Recognizing an acidic helical surface with an antibody Fv

A protein surface that mixes carboxylates with nonpolar side chains poses a double problem. A binder must cover the nonpolar patches while supplying a partner to each charge it takes out of water. The surface here belongs to a carrier domain-containing protein from Streptomyces, and the binder is an antibody Fv. All structures and binding outcomes below are computed, and none has been measured.

Target sequence: MDAEREARIAEVAVKARPLWAEHRDSGVLQEFLKEIGCDSVDAVMVTRQVVKCSLGEAQEMFLTAPCRATELAAHNALMDALERSQGAT

Starting heavy and light chains: VH: EVQLVESGGGLVQPGGSLRLSCAASGFTDDEYYIHWVRQAPGKGLEWVAKILVEYGLKYYADSVKGRFTISADTSKNTAYLQMNSLRAEDTAVYYCSRSEFGPYSAILKYWGQGTLVTVSS VL: DIQMTQSPSSLSASVGDRVTITCRASQDIGNNLAWYQQKPGKAPKLLIYSADTLQSGVPSRFSGSRSGTDFTLTISSLQPEDFATYYCQQSGSAPPTTFGQGTKVEIK

Co-folded model of the target and the binder:
């Protein structure tokens, strides 16, 4: 991950941290990240820093947020396709 | 009263396939995990896979990735474990277990009775 | 992956004895440890979660504790129904979750 992306994630985390501290609500956090234009990678990385959780936990918070239903569907479609290609043996 | 019931175990040759079912009754929450945990004869417990049912998020132990597929059908309150390319070391009693979504998601609070899978020539 | 080293593998004890079983995690897991009891031919039963919290319906003679990465299950006064195998489980939310090898508690 390059320094420019790391700086952007850190800047967004500064803005997101008060929302998390006040609400302790994944939906509120993810809505904010979506409104300011974070893609999946940035939103997950910001979530990890702000919530202070594992990468896997951050990904789960992102994918289970109501505002990320499209991303969840895409993730599951990809996982289903990978399972089909592995099972073709 | 809550209950989990596994079915689908049996004797199968190496390279074969089986599908296990975990039927749930009496539960009211919509957001939960179903886990599969196995126990080889005379051995300890090994976590195999989990699914976060409403969201379809799936996780697998390295020992079964690419061979086993977990799934769920919420209209039937049933989770499944499709086991392909079975090996002798997959011989075990397979339990399903249910945990709550949230901070205690790895806590295996509810268990079925288990179903035996024997992989042998 | 996090390795859980459970000891002893077996022990013999009499009704009324104090029994202590330990698990050590290969890295810091905080309080994310659960204990299970399993009797022959039965599914495991949750006893303790979060290192020291008793599950509802579990007798108060069972207790759990943590010191760093070392976790202890104690049965203060062993009862006839406590002869079983006990497993620890690191209970963090990220897979893979792992179990200790088990401790069989037998009648002396």
């Amino acid at each position: 991950m390059d320094a420019e992306r790391e700086a952007r994630i850190a800047e967004v985390a500064v803005k997101a941290r008060p929302l998390w501290a006040e609400h302790r609500d994944s939906g509120v956090l993810q809505e904010f990240l979506k409104e300011i234009g974070c893609d999946s990678v940035d939103a997950v990385m910001v979530t990890r820093q702000v919530v202070k959780c594992s990468l896997g936990e951050a990904q789960e918070m992102f994918l289970t947020a109501p505002c990320r239903a499209t991303e969840l569907a895409a993730h599951n479609a990809l996982m289903d396709a990978l399972e089909r290609s592995q099972g073709a043996t | 009263e809550v209950q989990l019931v596994e079915s689908g175990g049996g004797l199968v040759q190496p390279g074969g396939s089986l599908r296990l079912s975990c039927a749930a009754s009496g539960f009211t929450d919509d957001e939960y995990y179903i886990h599969w945990v196995r126990q080889a004869p005379g051995k300890g417990l090994e976590w195999v896979a989990k699914i976060l049912v409403e969201y379809g998020l799936k996780y697998y132990a390295d020992s079964v990735k690419g061979r086993f597929t977990i799934s769920a059908d919420t209209s039937k309150n049933t989770a499944y474990l499709q086991m392909n390319s079975l090996r002798a070391e997959d011989t075990a009693v397979y339990y399903c277990s249910r945990s709550e979504f949230g901070p205690y998601s790895a806590i295996l609070k509810y268990w079925g009775q288990g179903t035996l899978v024997t992989v042998s020539s | 992956d996090i390795q859980m080293t459970q000891s002893p593998s077996s022990l013999s004890a009499s009704v009324g004895d104090r029994v202590t079983i330990t698990c050590r995690a290969s890295q810091d897991i905080g309080n994310n440890l659960a204990w299970y009891q399993q009797k022959p031919g039965k599914a495991p039963k949750l006893l303790i979660y979060s290192a020291d919290t008793l599950q509802s319906g579990v007798p108060s003679r069972f207790s759990g504790s943590r010191s760093g990465t070392d976790f202890t299950l104690t049965i203060s006064s062993l009862q006839p129904e406590d002869f079983a195998t006990y497993y620890c489980q690191q209970s963090g939310s990220a897979p893979p979750t792992t179990f200790g090898q088990g401790t069989k508690v037998e009648i002396k």

Numbering runs sequentially along each chain. The starting design engages the target's helices through its heavy chain, chiefly CDR-H2. Each variant is made from the baseline, the best design so far, and compared with it.

1. The substitutions are K to A at heavy-chain position 58, in CDR-H2, and S to F at light-chain position 93, in CDR-L3. K58 forms a salt bridge with target E83, while S93 has no steady contact. With these in the binder, predicted affinity falls sharply, and no reliable pose emerges. Alanine cannot keep the ion pair, a likely cost, although the bulky phenylalanine may contribute.

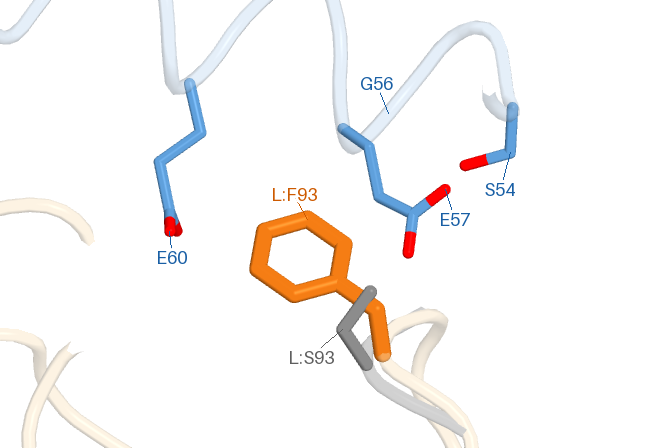
Light-chain S to F at position 93 is overlaid near target S54, G56, E57 and E60, with the old side chain gray, the new one orange and the target blue. Throughout, dashed lines are the polar contacts of just the one model drawn; the discussion ignores those that don't recur across predictions.

2. Y becomes Q at heavy-chain position 55, and A becomes S at light-chain position 94. Y55 lies against target T64 and L72 and makes a backbone hydrogen bond to N76; A94 holds no steady contact. Under this pair, computed affinity moves far downward, and the binding geometry becomes uncertain. Flexible, polar glutamine is probably a poor replacement for a ring covering nonpolar surface, but its effect is not isolated.

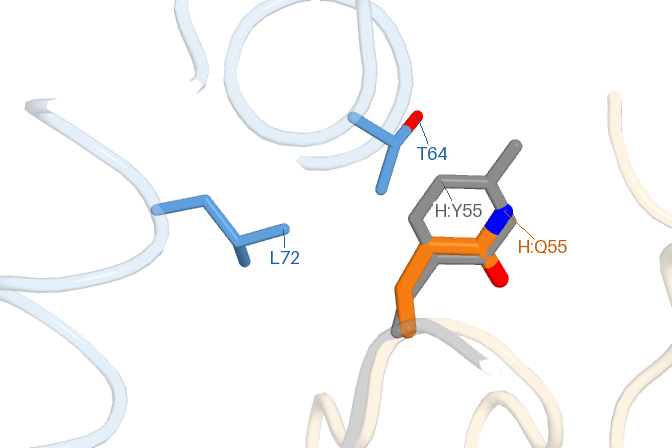
Heavy-chain Y to Q at position 55 is shown with target T64 and L72.

3. Three heavy-chain residues change: Y to F at position 33, Y to R at 55 and L to T at 57. Y33, in CDR-H1, touches and hydrogen-bonds to target E60, Y55 covers T64 and L72, and L57 meets L63 and L72. The variant's modelled affinity is much lower than the baseline's, with no dependable pose. Losing a hydroxyl donor while making both CDR-H2 side chains more polar could weaken several parts of the interface at once.

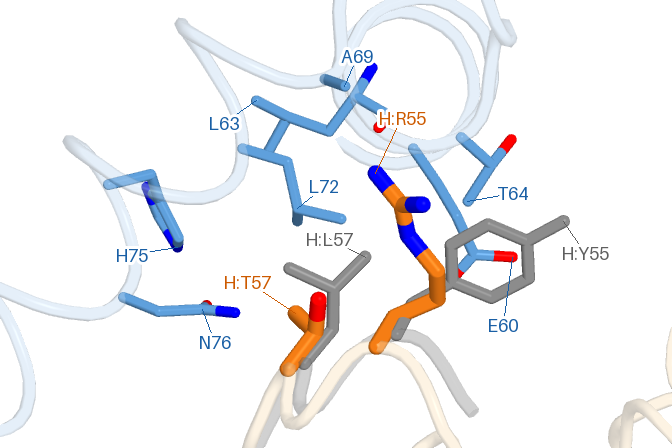
Heavy-chain Y to R at position 55 and L to T at 57 are overlaid near target L63, T64 and L72.

4. The heavy chain takes D to L at position 29 and V to L at 53. Neither original residue steadily touches the target. The variant is expected to fall far short of the baseline, and it cannot be placed with confidence. Contacts do not explain this; an indirect effect on loop shape is possible.

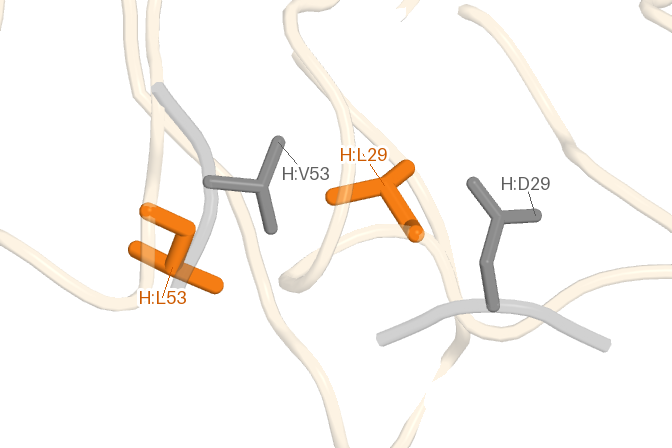
Heavy-chain D to L at position 29 and V to L at 53 are overlaid, with no target residue close enough to draw.

5. Three adjacent heavy-chain residues change: Y to A at position 55, G to S at 56 and L to F at 57. Y55 and L57 share the target patch around L72, and G56 grazes N76. Predicted affinity drops steeply, leaving no trustworthy pose. A ring at 57 apparently cannot compensate for the one removed at 55, though replacing glycine may also strain the turn.

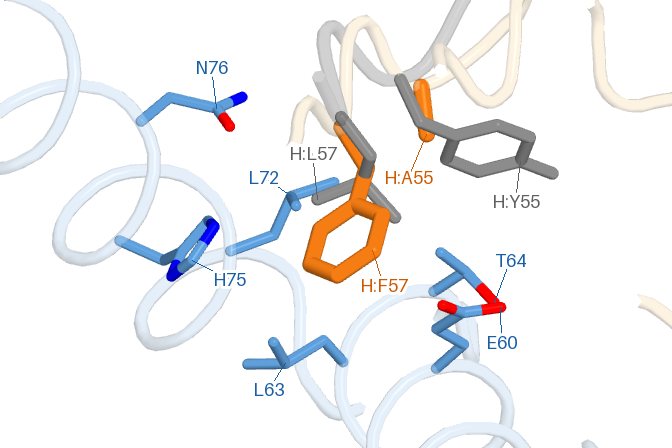
Heavy-chain Y to A at position 55 and L to F at 57 are shown with target L63, T64 and L72.

6. The substitutions are L to F at heavy-chain position 52 and G to R at 56. L52 rests against target E60, and G56 only brushes N76. Computed affinity moves well below the baseline, and the complex has no settled arrangement. Both substitutions add bulk at the interface, so crowding is a plausible cause.

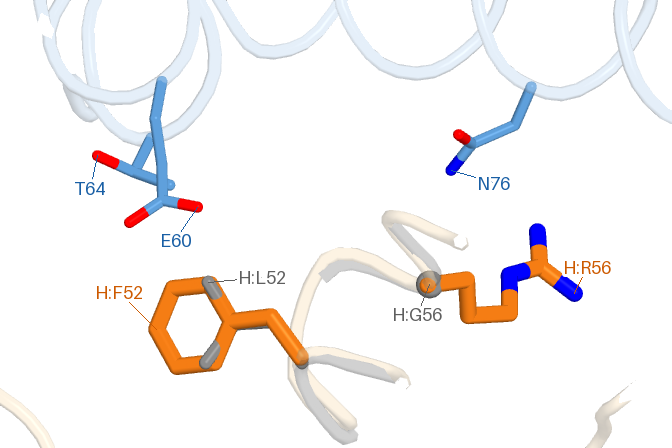
Heavy-chain L to F at position 52 and G to R at 56 are overlaid near target E60, T64 and N76.

7. The heavy chain receives V to L at position 53, L to G at 57 and K to T at 58. V53 has no steady contact, L57 meets target L63 and L72, and K58 pairs with E83. Modelled affinity is far lower, and no credible pose is found. Stripping out a hydrophobic contact and a salt bridge together is the likeliest explanation.

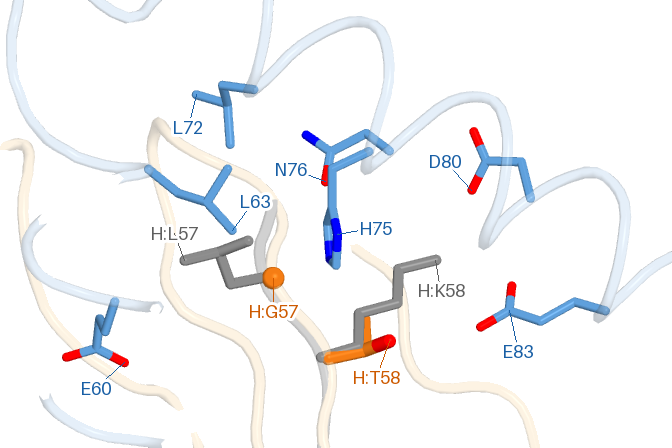
Heavy-chain L to G at position 57 and K to T at 58 are overlaid near target L63, L72 and E83.

8. Y becomes F at heavy-chain position 55, and L becomes K at 57. Between them, the original residues cover target L63, T64 and L72. The variant is expected to bind much more weakly than the baseline, and its placement is unresolved. Phenylalanine keeps the ring, so suspicion falls on a charged lysine facing leucines, though the missing hydroxyl may matter too.

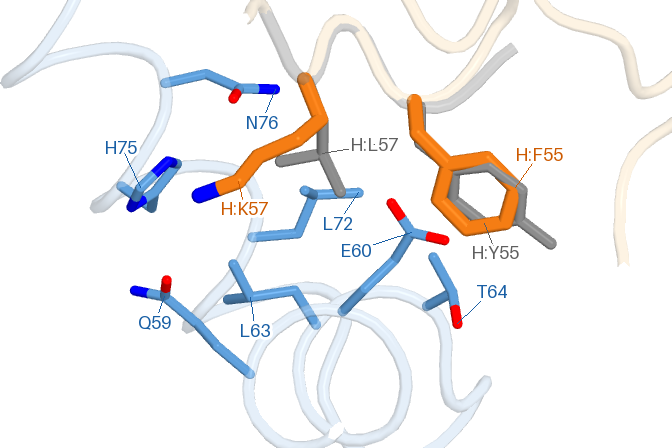
Heavy-chain Y to F at position 55 and L to K at 57 are overlaid near target L63, T64 and L72.

9. The heavy-chain substitutions are V to P at position 53, K to R at 58 and, in CDR-H3, Y to H at 104. Only K58 has a steady partner, target E83. With all three in place, predicted affinity rises, and the variant becomes the baseline. R58 bridges both D80 and E83, H104 grazes E57, and P53 makes no steady contact. The pose shifts: heavy-chain K50 gains a salt bridge to E60, Y59 rests on E60 and L57 on H75, while L52 leaves E60. Arginine's broad guanidinium group suits two neighboring carboxylates and plausibly helps, but the credit is shared.

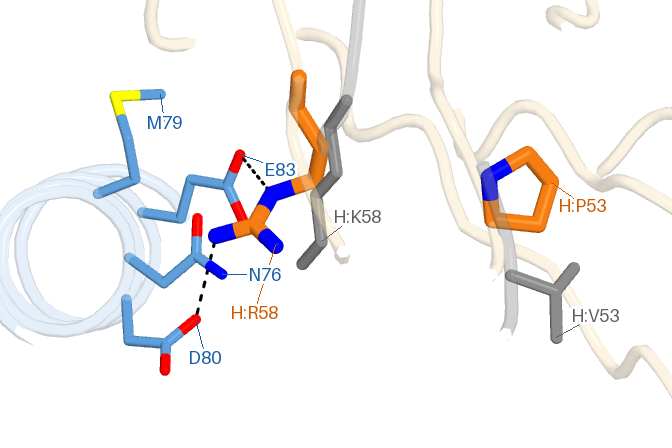
Heavy-chain K to R at position 58 and V to P at 53 are shown with target M79, D80 and E83.

10. The light chain takes G to Y at position 30, in CDR-L1, and S to T at 91. G30 has no steady contact, and S91 brushes target S54. Computed affinity moves upward, and both substitutions are carried forward. Neither new residue steadily touches the target, and heavy-chain L57, Y59 and P103 lose their packing against H75, E60 and V51, respectively. The contacts leave this gain unexplained.

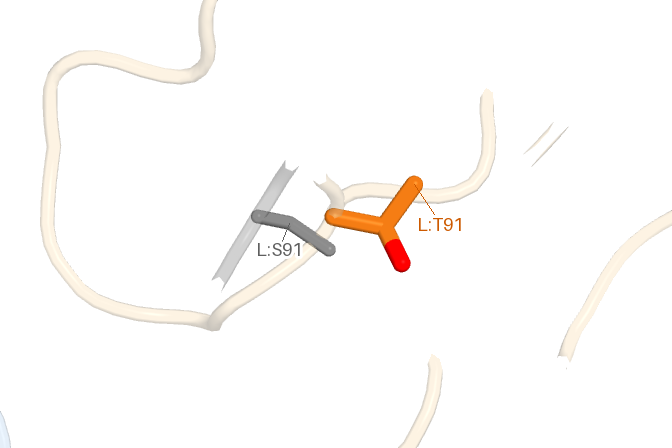
Light-chain S to T at position 91 is overlaid, with no target residue close enough to draw.

11. R becomes E at heavy-chain position 58, and A becomes S at light-chain position 94. R58 lies along target M79 and pairs with D80 and E83, while A94 grazes S54 and E57. Modelled affinity is far lower than the baseline's, without a reliable pose. A carboxylate facing two others should be repelled, although the serine, also present in variant 2, cannot be cleared of blame.

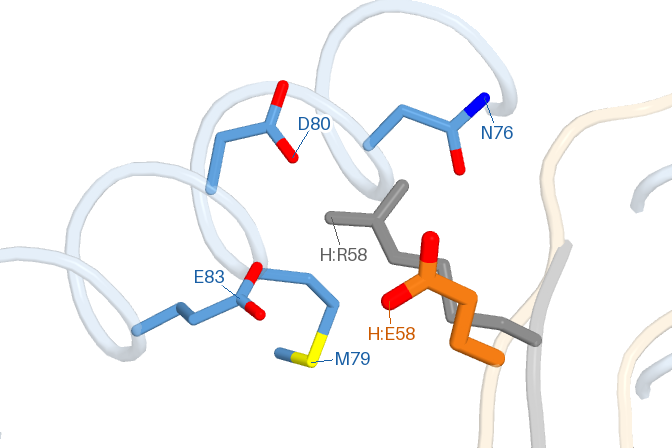
Heavy-chain R to E at position 58 is shown with target M79, D80 and E83.

12. The substitutions are R to K at heavy-chain position 58 and G to M at light-chain position 92. R58 engages target M79, D80 and E83, and G92 skims E57. The variant is expected to fall short of the baseline. K58 keeps only the E83 salt bridge, and M92 still just skims E57. This suggests that arginine's shape matters as well as its charge, though methionine may share responsibility.

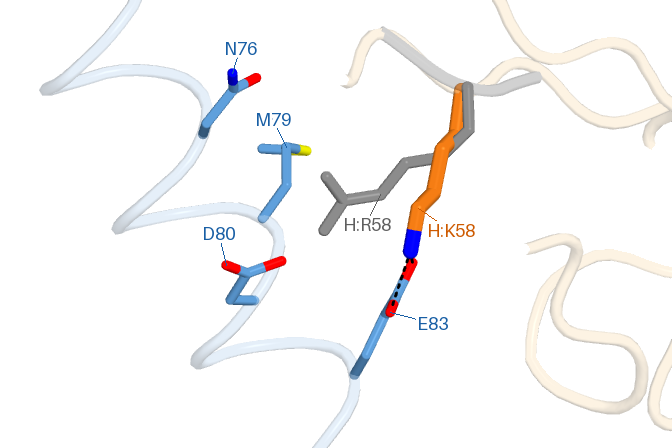
Heavy-chain R to K at position 58 is shown with target M79, D80 and E83.

13. The heavy chain takes Y to R at position 33 and G to S at 56. Y33 packs against and hydrogen-bonds to target E60, and G56 brushes N76. Predicted affinity falls, so the baseline stands. R33 forms a salt bridge with E60, and S56 stays marginal. As the pose shifts, heavy-chain L52 meets E60 and L57 meets H75, but Y59 loses its hydrogen bond to E60. The new ion pair may not repay the lost ring and hydrogen bonds, or serine may disturb the turn.

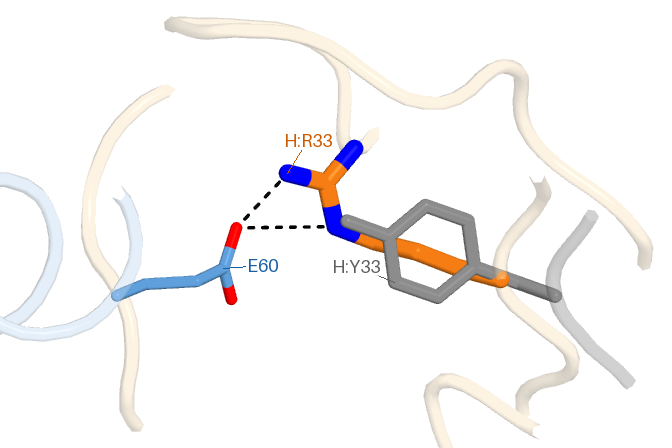
Heavy-chain Y to R at position 33 is shown with target E60.

14. P becomes I at heavy-chain position 103, and G becomes E at light-chain position 92. P103 has no steady contact, and G92 only grazes target E57. Computed affinity moves upward, giving a new baseline. E92 forms a salt bridge with target R48 and hydrogen-bonds to the backbone of L55 and G56, while I103 lightly touches V51, C53 and E57. The pose shifts, bringing heavy-chain L57, R58 and Y59 onto H75 and breaking the Y59 hydrogen bond to E60. Glutamate probably supplies a second anchor by matching a positive charge on this acidic face, though isoleucine may also help.

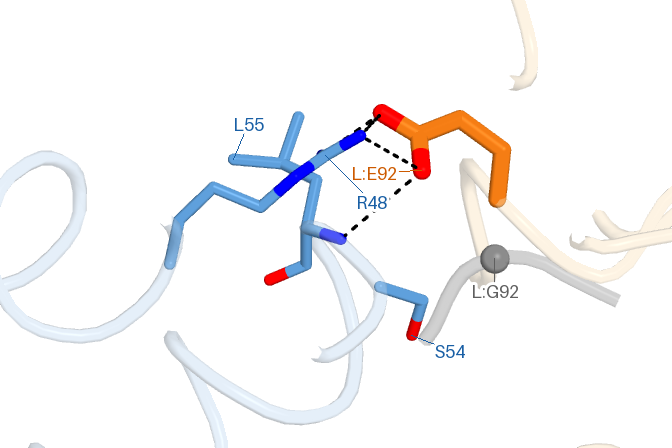
Light-chain G to E at position 92 is overlaid near target R48, S54 and L55.

15. The substitutions are R to K at heavy-chain position 58, I to P at heavy-chain 103 and E to I at light-chain 92. R58 engages target H75, M79, D80 and E83; I103 brushes V51, C53 and E57; E92 holds R48, L55 and G56. Modelled affinity is lower than the baseline's. K58 retains only E83, P103 has no steady contact, and I92 merely grazes E57. In the shifted pose, heavy-chain Y59 regains its bond to E60, but packing on H75 and M79 is lost. Weakening both charged anchors probably accounts for the decline.

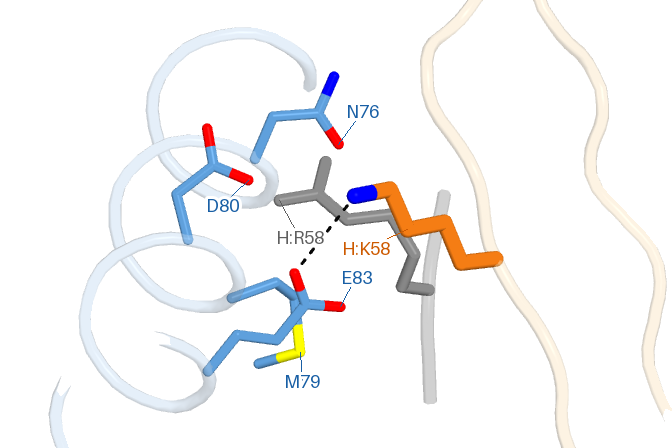
Heavy-chain R to K at position 58 is shown with target N76, M79, D80 and E83.

16. The substitutions are D to L at heavy-chain position 29, S to N at heavy-chain 105 and T to S at light-chain 97. Only S105 has steady contacts, hydrogen-bonding to target E57 and E60. The variant is expected to surpass the baseline, and all three are kept. N105 retains the E60 bond, packs against E57 and reaches the backbone of target G56; L29 and S97 have no steady partners. Heavy-chain N84 also gains a hydrogen bond to Q86, and light-chain E92 settles against L55. The longer amide is the likeliest contributor. Tolerance of L29 here hints that leucine at 53 was the liability in variant 4, although the background differs.

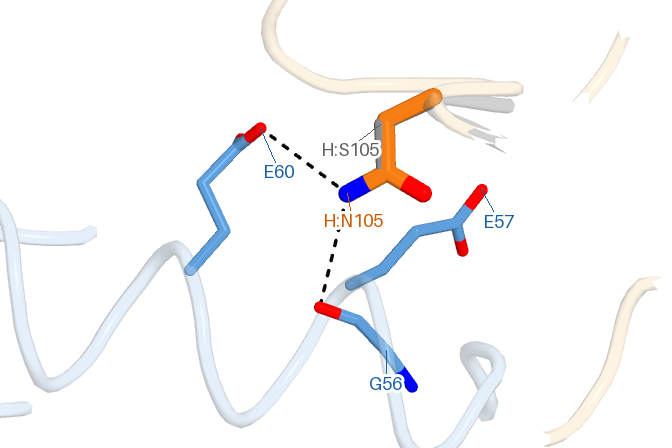
Heavy-chain S to N at position 105 is shown with target G56, E57 and E60.

Variant 16 is the best design overall, combining the substitutions of variants 9, 10, 14 and 16. It is predicted to bind far better than the starting design, with a confidently modelled interface.

Final heavy and light chains: VH: EVQLVESGGGLVQPGGSLRLSCAASGFTLDEYYIHWVRQAPGKGLEWVAKILPEYGLRYYADSVKGRFTISADTSKNTAYLQMNSLRAEDTAVYYCSRSEFGIHNAILKYWGQGTLVTVSS VL: DIQMTQSPSSLSASVGDRVTITCRASQDIYNNLAWYQQKPGKAPKLLIYSADTLQSGVPSRFSGSRSGTDFTLTISSLQPEDFATYYCQQTESAPPSTFGQGTKVEIK

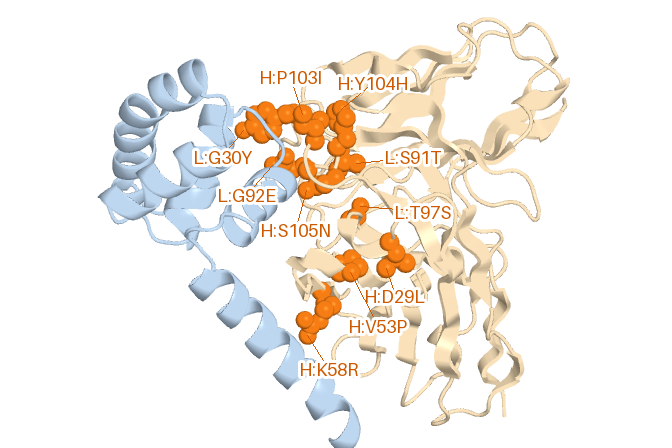
The whole final complex shows the target in pale blue, the binder in pale orange and side chains that differ from the start as orange spheres.

The predictions favor two charged anchors: arginine at heavy-chain 58 for target D80 and E83, and glutamate at light-chain 92 for R48 and the nearby backbone. Between them, heavy-chain Y55, L57, Y59 and F101 supply aromatic and aliphatic cover for T64, L72 and H75. Target E60 is served by neutral hydrogen-bond donors, heavy-chain Y33, N105 and the backbone of G102. At the edges, light-chain Y30 now lies against R48, and heavy-chain framework residues, including Y60, T69 and N84, meet the helix from M79 to Q86.

Because substitutions come in groups, these preferences remain inferences. The predictions disfavor small or charged replacements at heavy-chain 55 and 57, loss of glycine at 56, arginine at 33, and neutral or acidic residues at 58, where even lysine appears second best. They favor keeping the hydrophobic center intact and matching each flanking charge with a side chain shaped to reach several partners.